User: Here are the two sequences.
Target, a 4-oxalocrotonate tautomerase-like domain-containing protein from Hyphomicrobiales: MPLLTLSLSAAKDGNRAGKAARILTDLTARHLGKAPEVTAVIVHEHDPARWFIGAEPLAGDVAARASFALDVKVTAGTNTKAEISAYIDAVFAAMGALTGAVRTESYIVVDEVPAPNWGFGGRTQEHRFIAGRRAEPATELTAP
Starting nanobody: EVQLVESGGGLVQAGGSLRLSCVASGIDISLYQIAWYRQPPGNERDWVATIRRKYTYYADSVKGRFTVSRDNAKNTLYLQMNSLEPEDTATYYCWDEYHKIWGQGTLVTVSS

The two are predicted to dock like this:
């Protein structure tokens, strides 16, 4: 199911990781229809002095602003463009609320992975789809 | 060219209220992330509030006292400041995050 990797510029008194993970899990369920209990979020916090936008470090910005980069892996063909667009908007807003002064140069990538090429628990997403169909009666299946 | 012009600053007694305005030209303010910052005398510029689309966010020091809003027809951002404290004394600035443009600022002085 979804794998989220968040890079977040570190705050001076920040323990934002847990809150970020809860927010992202909720938004991934609400907008992308993904089960929260199998949604994984890995949070990396980085020194703003080593975070560059326009070749300038984020540290020393007079506006004291945060930045982030989010990579989201989902199975291809399981979300519409409209869902992804709404998800990107909601995540950016929630990261703004979490950090207060988020840079426009903060990124969200939804990486749609073919079902045979990834999975969890040692099984591909393609395998899980096939196993779900095997729970149906032994009668002939009609598909559109 | 993008410009932001703040107004509405002045002298007010503690416990009082002021409403600041930020008039934008050269952009449609509804399409961008716009923020209020403040710089107390002799200090760094601090973030106060942000508006982006329908979303608003506030610094902890002003939550419940300050409200940011927007009038799209007038291309104007507002900061309603209630229950003012002497610590709110500062020059208040508008900031356009996308274009990286500051306004010239408006001075707010809160007397005790």
């Amino acid at each position: 199911m979804p794998l989220l990797t968040l890079s977040l510029s570190a705050a001076k008194d920040g323990n934002r990781a847990g809150k970020a993970a809860r927010i992202l899990t909720d938004l991934t369920a609400r907008h992308l229809g993904k089960a929260p209990e199998v949604t994984a979020v890995i949070v990396h916090e980085h020194d703003p002095a080593r975070w560059f936008i326009g070749a300038e470090p984020l540290a020393g910005d007079v506006a004291a602003r945060a930045s982030f980069a989010l990579d989201v892996k989902v199975t291809a063909g399981t979300n519409t463009k409209a869902e992804i667009s709404a998800y990107i908007d909601a995540v950016f807003a929630a990261m703004g609320a979490l950090t207060g002064a988020v840079r426009t140069e903060s990124y969200i990538v939804v990486d749609e992975v073919p079902a045979p090429n990834w999975g969890f628990g040692g099984r591909t997403q393609e395998h899980r789809f096939i196993a779900g169909r095997r729970a149906e009666p032994a009668t002939e299946l009609t598909a559109p | 060219e993008v410009q932001l012009v703040e107004s509405g600053g002045g002298l007010v007694q503690a416990g009082g209220s002021l409403r600041l305005s930020c008039v934008a030209s050269g952009i449609d303010i509804s399409l961008y992330q716009i923020a209020w910052y403040r710089q107390p005398p002799g200090n760094e510029r601090d973030w106060v509030a942000t508006i982006r689309r329908k979303y608003t966010y506030y610094a902890d020091s002003v939550k419940g006292r300050f409200t940011v809003s927007r009038d799209n027809a007038k291309n104007t951002l507002y900061l309603q400041m209630n229950s003012l404290e002497p610590e709110d004394t500062a020059t208040y600035y508008c900031w356009d995050e996308y274009h990286k443009i500051w306004g010239q600022g408006t001075l707010v002085t809160v007397s005790s």
Where do they meet?

Reply: The target offers a helical face with Asp89, Phe92, Ala93, Gly96 and Ala97, flanked by loop residues Val62, Ala63 and Gly100 through Glu105. The nanobody's CDR2 lies against the helix, while CDR1, CDR3 and the framework reach the loops. Numbering is sequential along each chain, not by an antibody scheme. All structures and binding changes here are computed, not measured.

User: Classify the effect of the nanobody swaps Gln33Trp/Glu97Ser on affinity: enhancing, neutral or detrimental?

Reply: Strongly detrimental, by prediction. Gln33 in CDR1 hydrogen-bonds to the backbone of target Val102. Glu97 in CDR3 forms a salt bridge with target Arg103 and bonds to the backbone of Thr104. The variant has no reliable pose, perhaps because both grips on this loop change together.

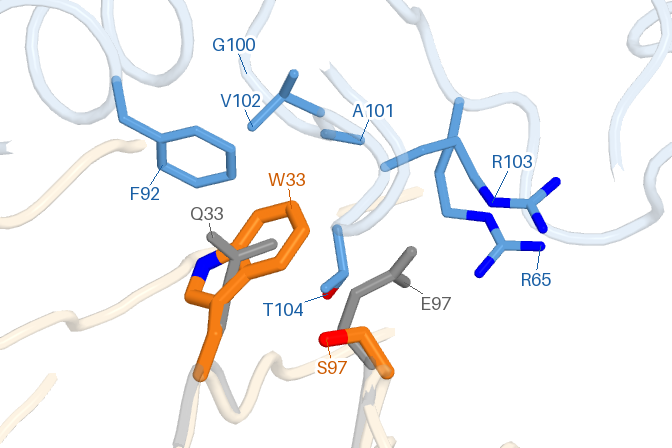
Gln33Trp/Glu97Ser is overlaid on the earlier pose near target Val102, Arg103 and Thr104, with old side chains gray, new ones orange and target residues blue. Only one of the repeated predictions is pictured each time, with dashes for its possible hydrogen bonds; some don't hold up in repeat predictions, and the text doesn't count them.

User: How does Gln33Leu/Glu97Trp compare with the running best?

Reply: It probably falls far short, and the model cannot place it with confidence. Leucine's side chain cannot hydrogen-bond and tryptophan has no charge to pair with target Arg103, so this loop may need more than hydrophobic bulk.

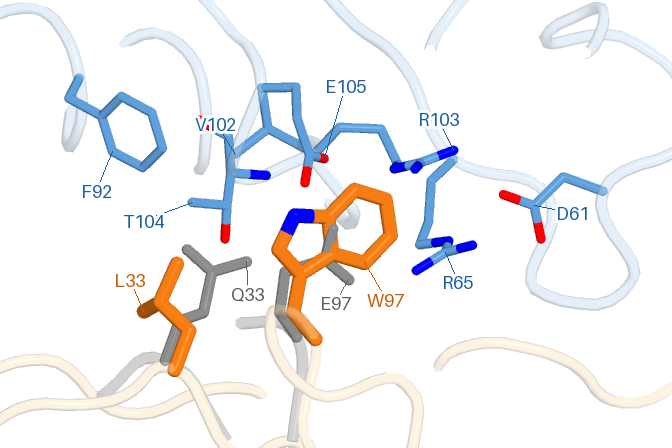
Gln33Leu/Glu97Trp is overlaid on the earlier pose near target Val102 through Glu105.

User: Does Ile34Met/Arg53Lys do anything to binding?

Reply: Yes, it is predicted to strengthen it, and it becomes the running best. In CDR2, Lys53 keeps the arginine's salt bridge to target Asp89 and also presses against that residue. Position 34 in CDR1 has no lasting target contact either way, and framework Tyr37 loses its hydrogen bond to the backbone of target Ala63. Closer packing may help, but neither swap can take the credit alone.

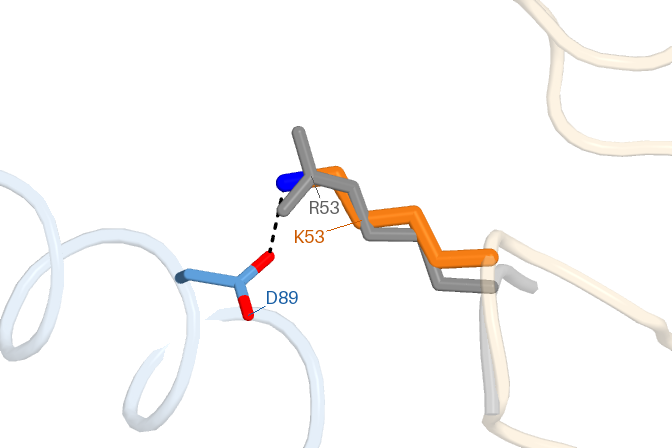
Arg53Lys is shown beside target Asp89.

User: How would you classify Tyr57Phe/Tyr98Leu?

Reply: As very detrimental in the model, with no dependable pose. Tyr57 in CDR2 lies over target Ala93, Gly96 and Ala97 and hydrogen-bonds to the backbone of Ala93. Phenylalanine keeps the ring but lacks the hydroxyl. Tyr98 in CDR3 rests against target Thr104, so that change could also contribute.

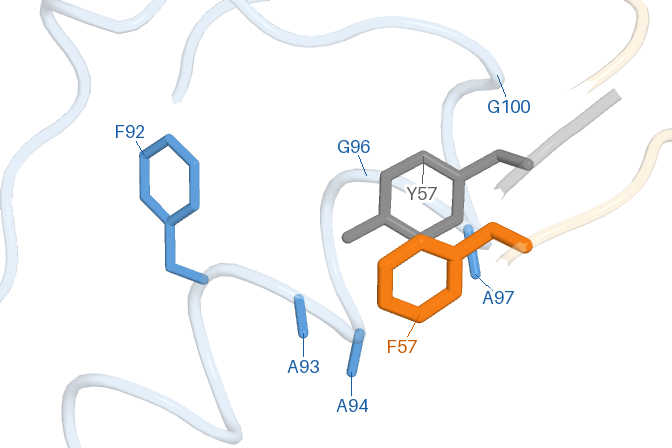
Tyr57Phe is shown by target Ala93, Gly96 and Ala97.

User: Evaluate Arg52Tyr/Lys53Arg against the running best.

Reply: It probably underperforms. Arg52 in CDR2 makes a salt bridge to target Asp89 and leans on Phe92. Tyrosine touches target Phe92 and Ala93 but offers Asp89 only a hydrogen bond, while Arg53 keeps its bridge. Nanobody Tyr55 also loses its bond to Asp89, and Tyr57 its packing against Ala93. A new contact between nanobody Glu97 and target Arg65 apparently does not compensate.

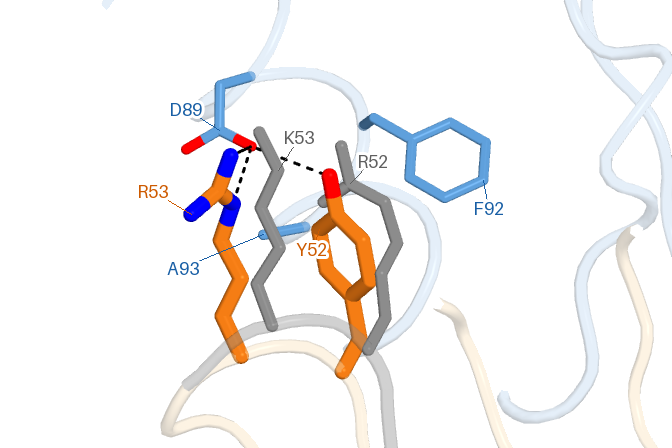
Arg52Tyr/Lys53Arg is shown with target Asp89, Phe92 and Ala93.

User: Does Arg52Ser/Lys53Ser change binding?

Reply: Yes, it is expected to weaken it greatly, leaving the pose uncertain. Two short, neutral side chains replace both salt-bridge partners of target Asp89, which suggests that this carboxylate needs positive charge within reach.

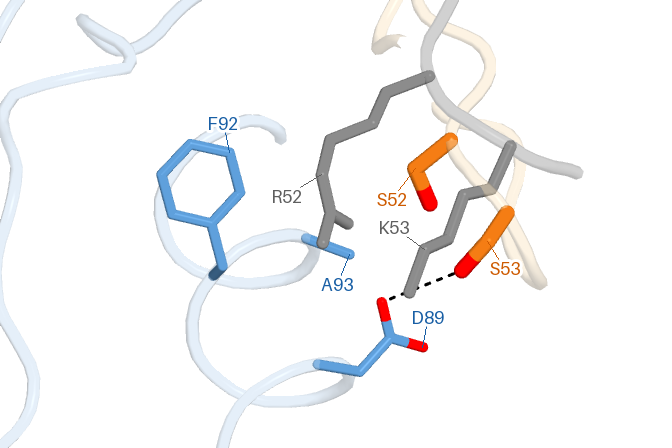
Arg52Ser/Lys53Ser is shown near target Asp89, Phe92 and Ala93.

User: Is Gln33Phe/Tyr55Arg enhancing, neutral or detrimental?

Reply: The prediction is heavily detrimental, with no trustworthy pose. Phenylalanine cannot reproduce Gln33's bond to target Val102. Tyr55 in CDR2 hydrogen-bonds to target Asp89 and covers Asp89 and Ala93. Arginine could pair with the acid but lacks the ring, so either swap may be costly.

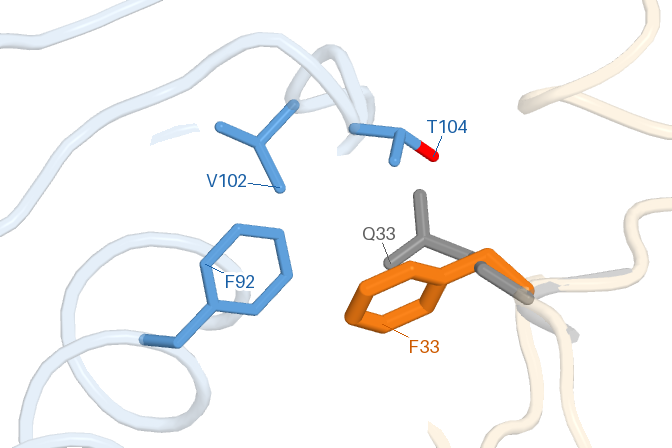
Gln33Phe is overlaid on the earlier pose near target Phe92, Val102 and Thr104.

User: How does Gln33Asn/Glu97Val measure up?

Reply: It probably trails the running best by a wide margin, and no convincing pose emerges. Asparagine keeps the amide but may be too short to reach target Val102. Valine can form neither Glu97's bridge to target Arg103 nor its bond to Thr104.

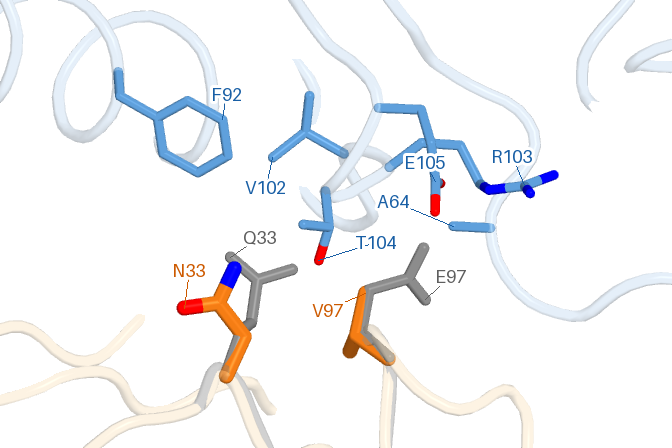
Gln33Asn/Glu97Val is overlaid on the earlier pose near target Val102, Arg103 and Thr104.

User: Does Arg52Leu/Trp95Val affect binding?

Reply: Yes, the model has it much weaker and cannot settle on a pose. Leucine might still touch target Phe92, but it cannot pair with Asp89. Trp95 in CDR3 has no consistent target contact at this stage, though shrinking it could disturb the nanobody's own shape.

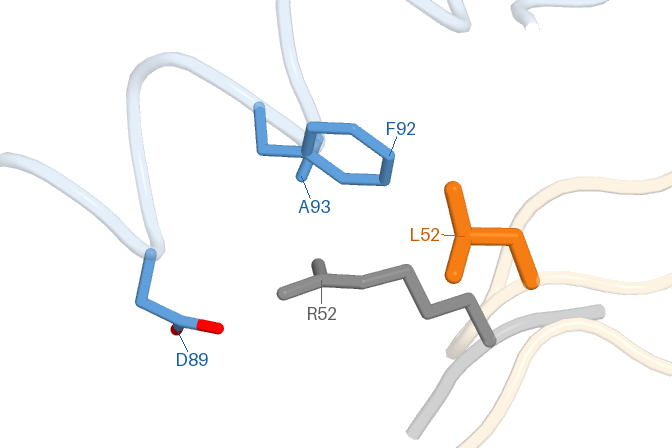
Arg52Leu is shown near target Asp89, Phe92 and Ala93.

User: Classify the effect of Glu97Asp/Tyr98Asp.

Reply: Strongly enhancing, by prediction, so it becomes the running best. Asp97 gives up the salt bridge and packing with target Arg103, keeps the bond to the backbone of Thr104 and adds another to that threonine. Asp98 retains the tyrosine's contact with Thr104 and hydrogen-bonds to it too. Elsewhere, nanobody Tyr37 regains its bond to target Ala63, and Arg52 gains one to the backbone of target Asp89.

Short carboxylates seem to suit the threonine, even though Asp97, like the glutamate before it, sits near the negative charge of target Glu105. The gain belongs to the two swaps together.

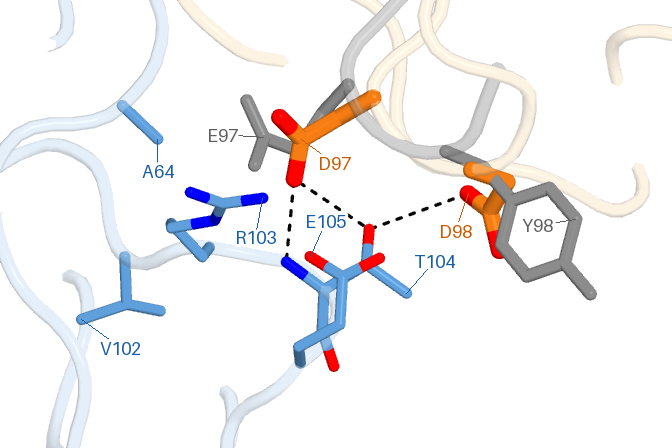
Glu97Asp/Tyr98Asp is shown with target Arg103, Thr104 and Glu105.

User: How does Arg52Tyr/Lys53Arg compare with this running best?

Reply: It probably underperforms here too. Tyr52 trades the arginine's salt bridge and backbone bond to target Asp89 for a hydrogen bond, and touches Phe92 and Ala93. Arg53 preserves its bridge, and nanobody Gln33 gains contact with target Phe92. Extra packing again seems a poor substitute for charge at 52, although the swap at 53 may share the cost.

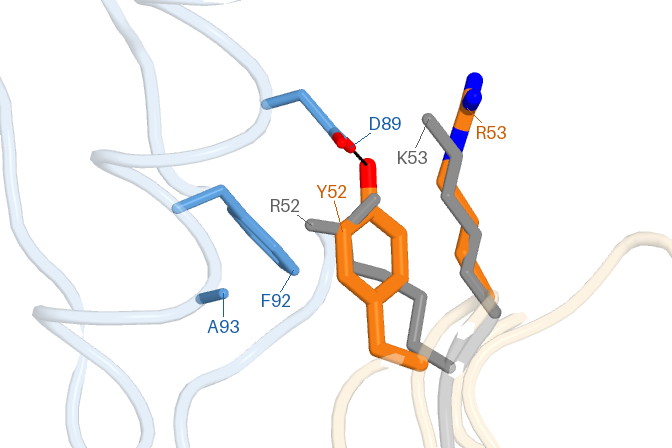
Arg52Tyr/Lys53Arg is shown against target Asp89, Phe92 and Ala93.

User: Does Tyr55Arg/Tyr57Trp make a difference to binding?

Reply: Yes, it is computed to weaken it. Arg55 replaces the tyrosine's hydrogen bond to target Asp89 with a salt bridge and touches Ala90 and Ala93. Trp57 covers the same residues as Tyr57 but bonds to the backbones of target Gly96 and Gly100 instead of Ala93. Nanobody Arg52 loses its backbone bond to Asp89. The new contacts look reasonable and do not clearly explain the decline, though a third positive charge may crowd Asp89.

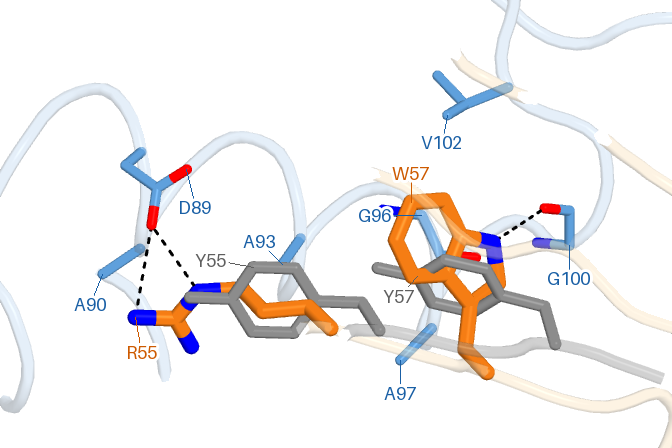
Tyr55Arg/Tyr57Trp is shown along target Asp89, Ala93, Gly96, Ala97 and Gly100.

User: Which class does Tyr55Arg/Tyr57Arg fall into?

Reply: Severely detrimental in the model, which finds no firm pose. Both tyrosines leave the target helix. This differs from the previous trial only at 57, where arginine fares worse than tryptophan. A broad ring presumably suits the small, uncharged target residues Ala93, Gly96 and Ala97 better than a flexible, charged chain.

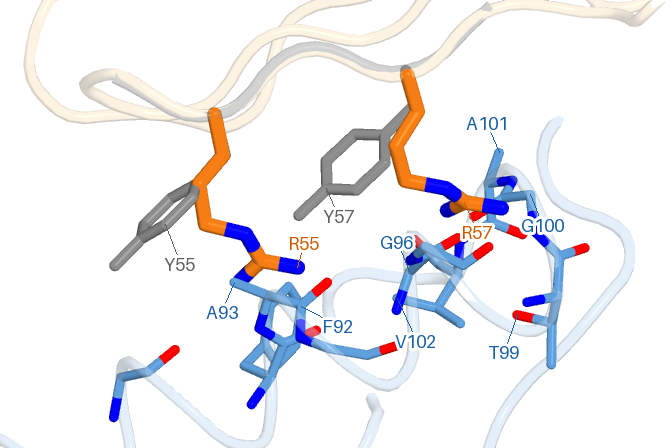
Tyr55Arg/Tyr57Arg is overlaid on the earlier pose near target Asp89, Ala93, Gly96 and Ala97.

User: Evaluate Tyr57Pro/Asp97Met against the running best.

Reply: It probably does far worse. Pro57 reaches only target Ala97, losing the tyrosine's backbone bond and wider coverage. Met97 touches target Thr104 without the aspartate's hydrogen bonds. Nanobody Asp98 also lets go of Thr104, and Gln33 loses its bond to target Val102, so the grip appears to loosen on both helix and loop.

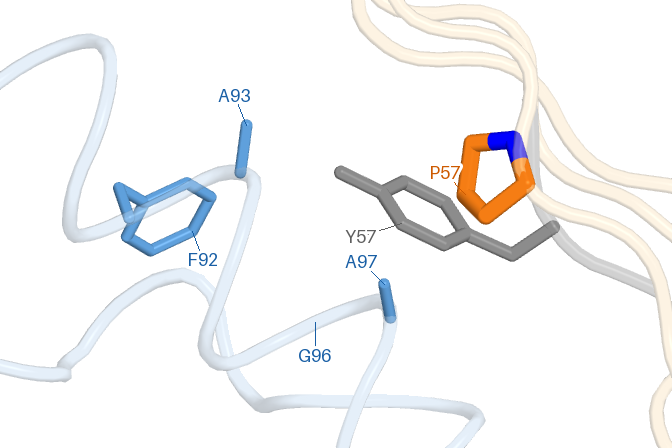
Tyr57Pro is shown by target Ala93, Gly96 and Ala97.

User: Does Tyr55Glu/Tyr57Val alter binding?

Reply: Yes, a large weakening is predicted. Glu55 still touches target Ala93, but puts a negative charge beside Asp89 where the tyrosine offers a hydrogen bond. Val57 contacts only target Ala97, and nanobody Asp98 loses its bond to target Thr104. Repulsion and reduced coverage of the helix are both plausible causes.

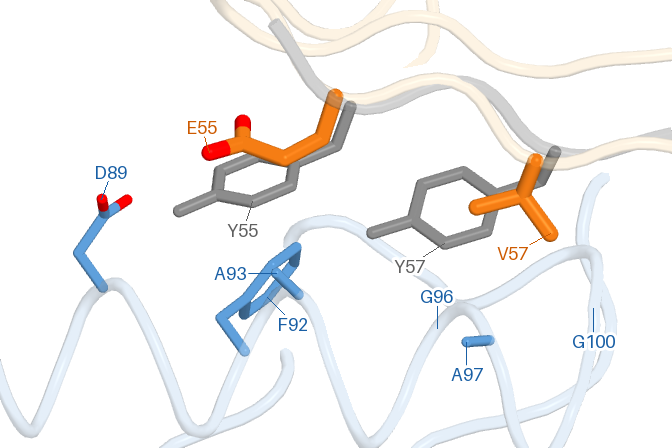
Tyr55Glu/Tyr57Val is shown with target Asp89, Ala93, Gly96 and Ala97.

User: Which design comes out best overall?

Reply: The one carrying Ile34Met/Arg53Lys/Glu97Asp/Tyr98Asp. It is predicted to bind far better than the start, with moderate confidence in the modelled interface.
Final nanobody: EVQLVESGGGLVQAGGSLRLSCVASGIDISLYQMAWYRQPPGNERDWVATIRKKYTYYADSVKGRFTVSRDNAKNTLYLQMNSLEPEDTATYYCWDDDHKIWGQGTLVTVSS

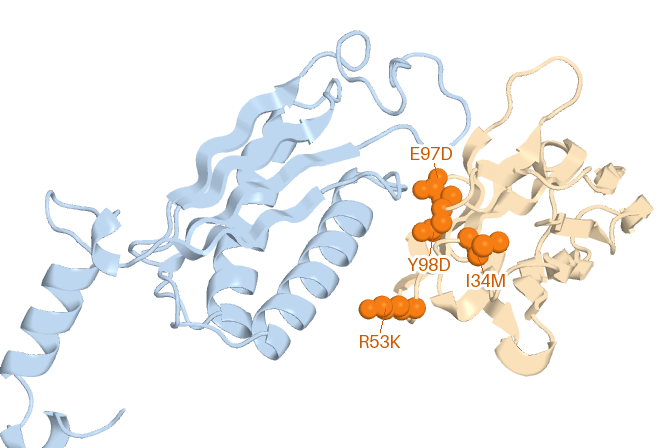
The final complex shows the target in pale blue and the nanobody in pale orange, with side chains that differ from the start as orange spheres.

User: What does this target want from a binder?

Reply: On the helix, the predictions favor arginine at nanobody position 52 and lysine at 53, both pairing with target Asp89. They favor tyrosines at 55 and 57, whose rings cover the small residues from target Ala93 to Ala97 and whose hydroxyls can bond to Asp89 and the Ala93 backbone.

On the loop, they favor aspartates at nanobody 97 and 98 around target Thr104, and Gln33 reaching the backbone of target Val102. The salt bridge to target Arg103 appears dispensable. Nanobody Lys100 pairs with target Glu105, Trp47 meets target Gly100 and Ala101, and Tyr37, Trp95 and Trp102 gather around target Ala63, though no trial isolates their value.

The predictions disfavor removing the charge at nanobody 52, putting either charge at 55, placing small or charged side chains at 57, and replacing Gln33 or the acid at 97 with hydrophobic residues. Since every trial changes two positions, these preferences are inferred from pairs.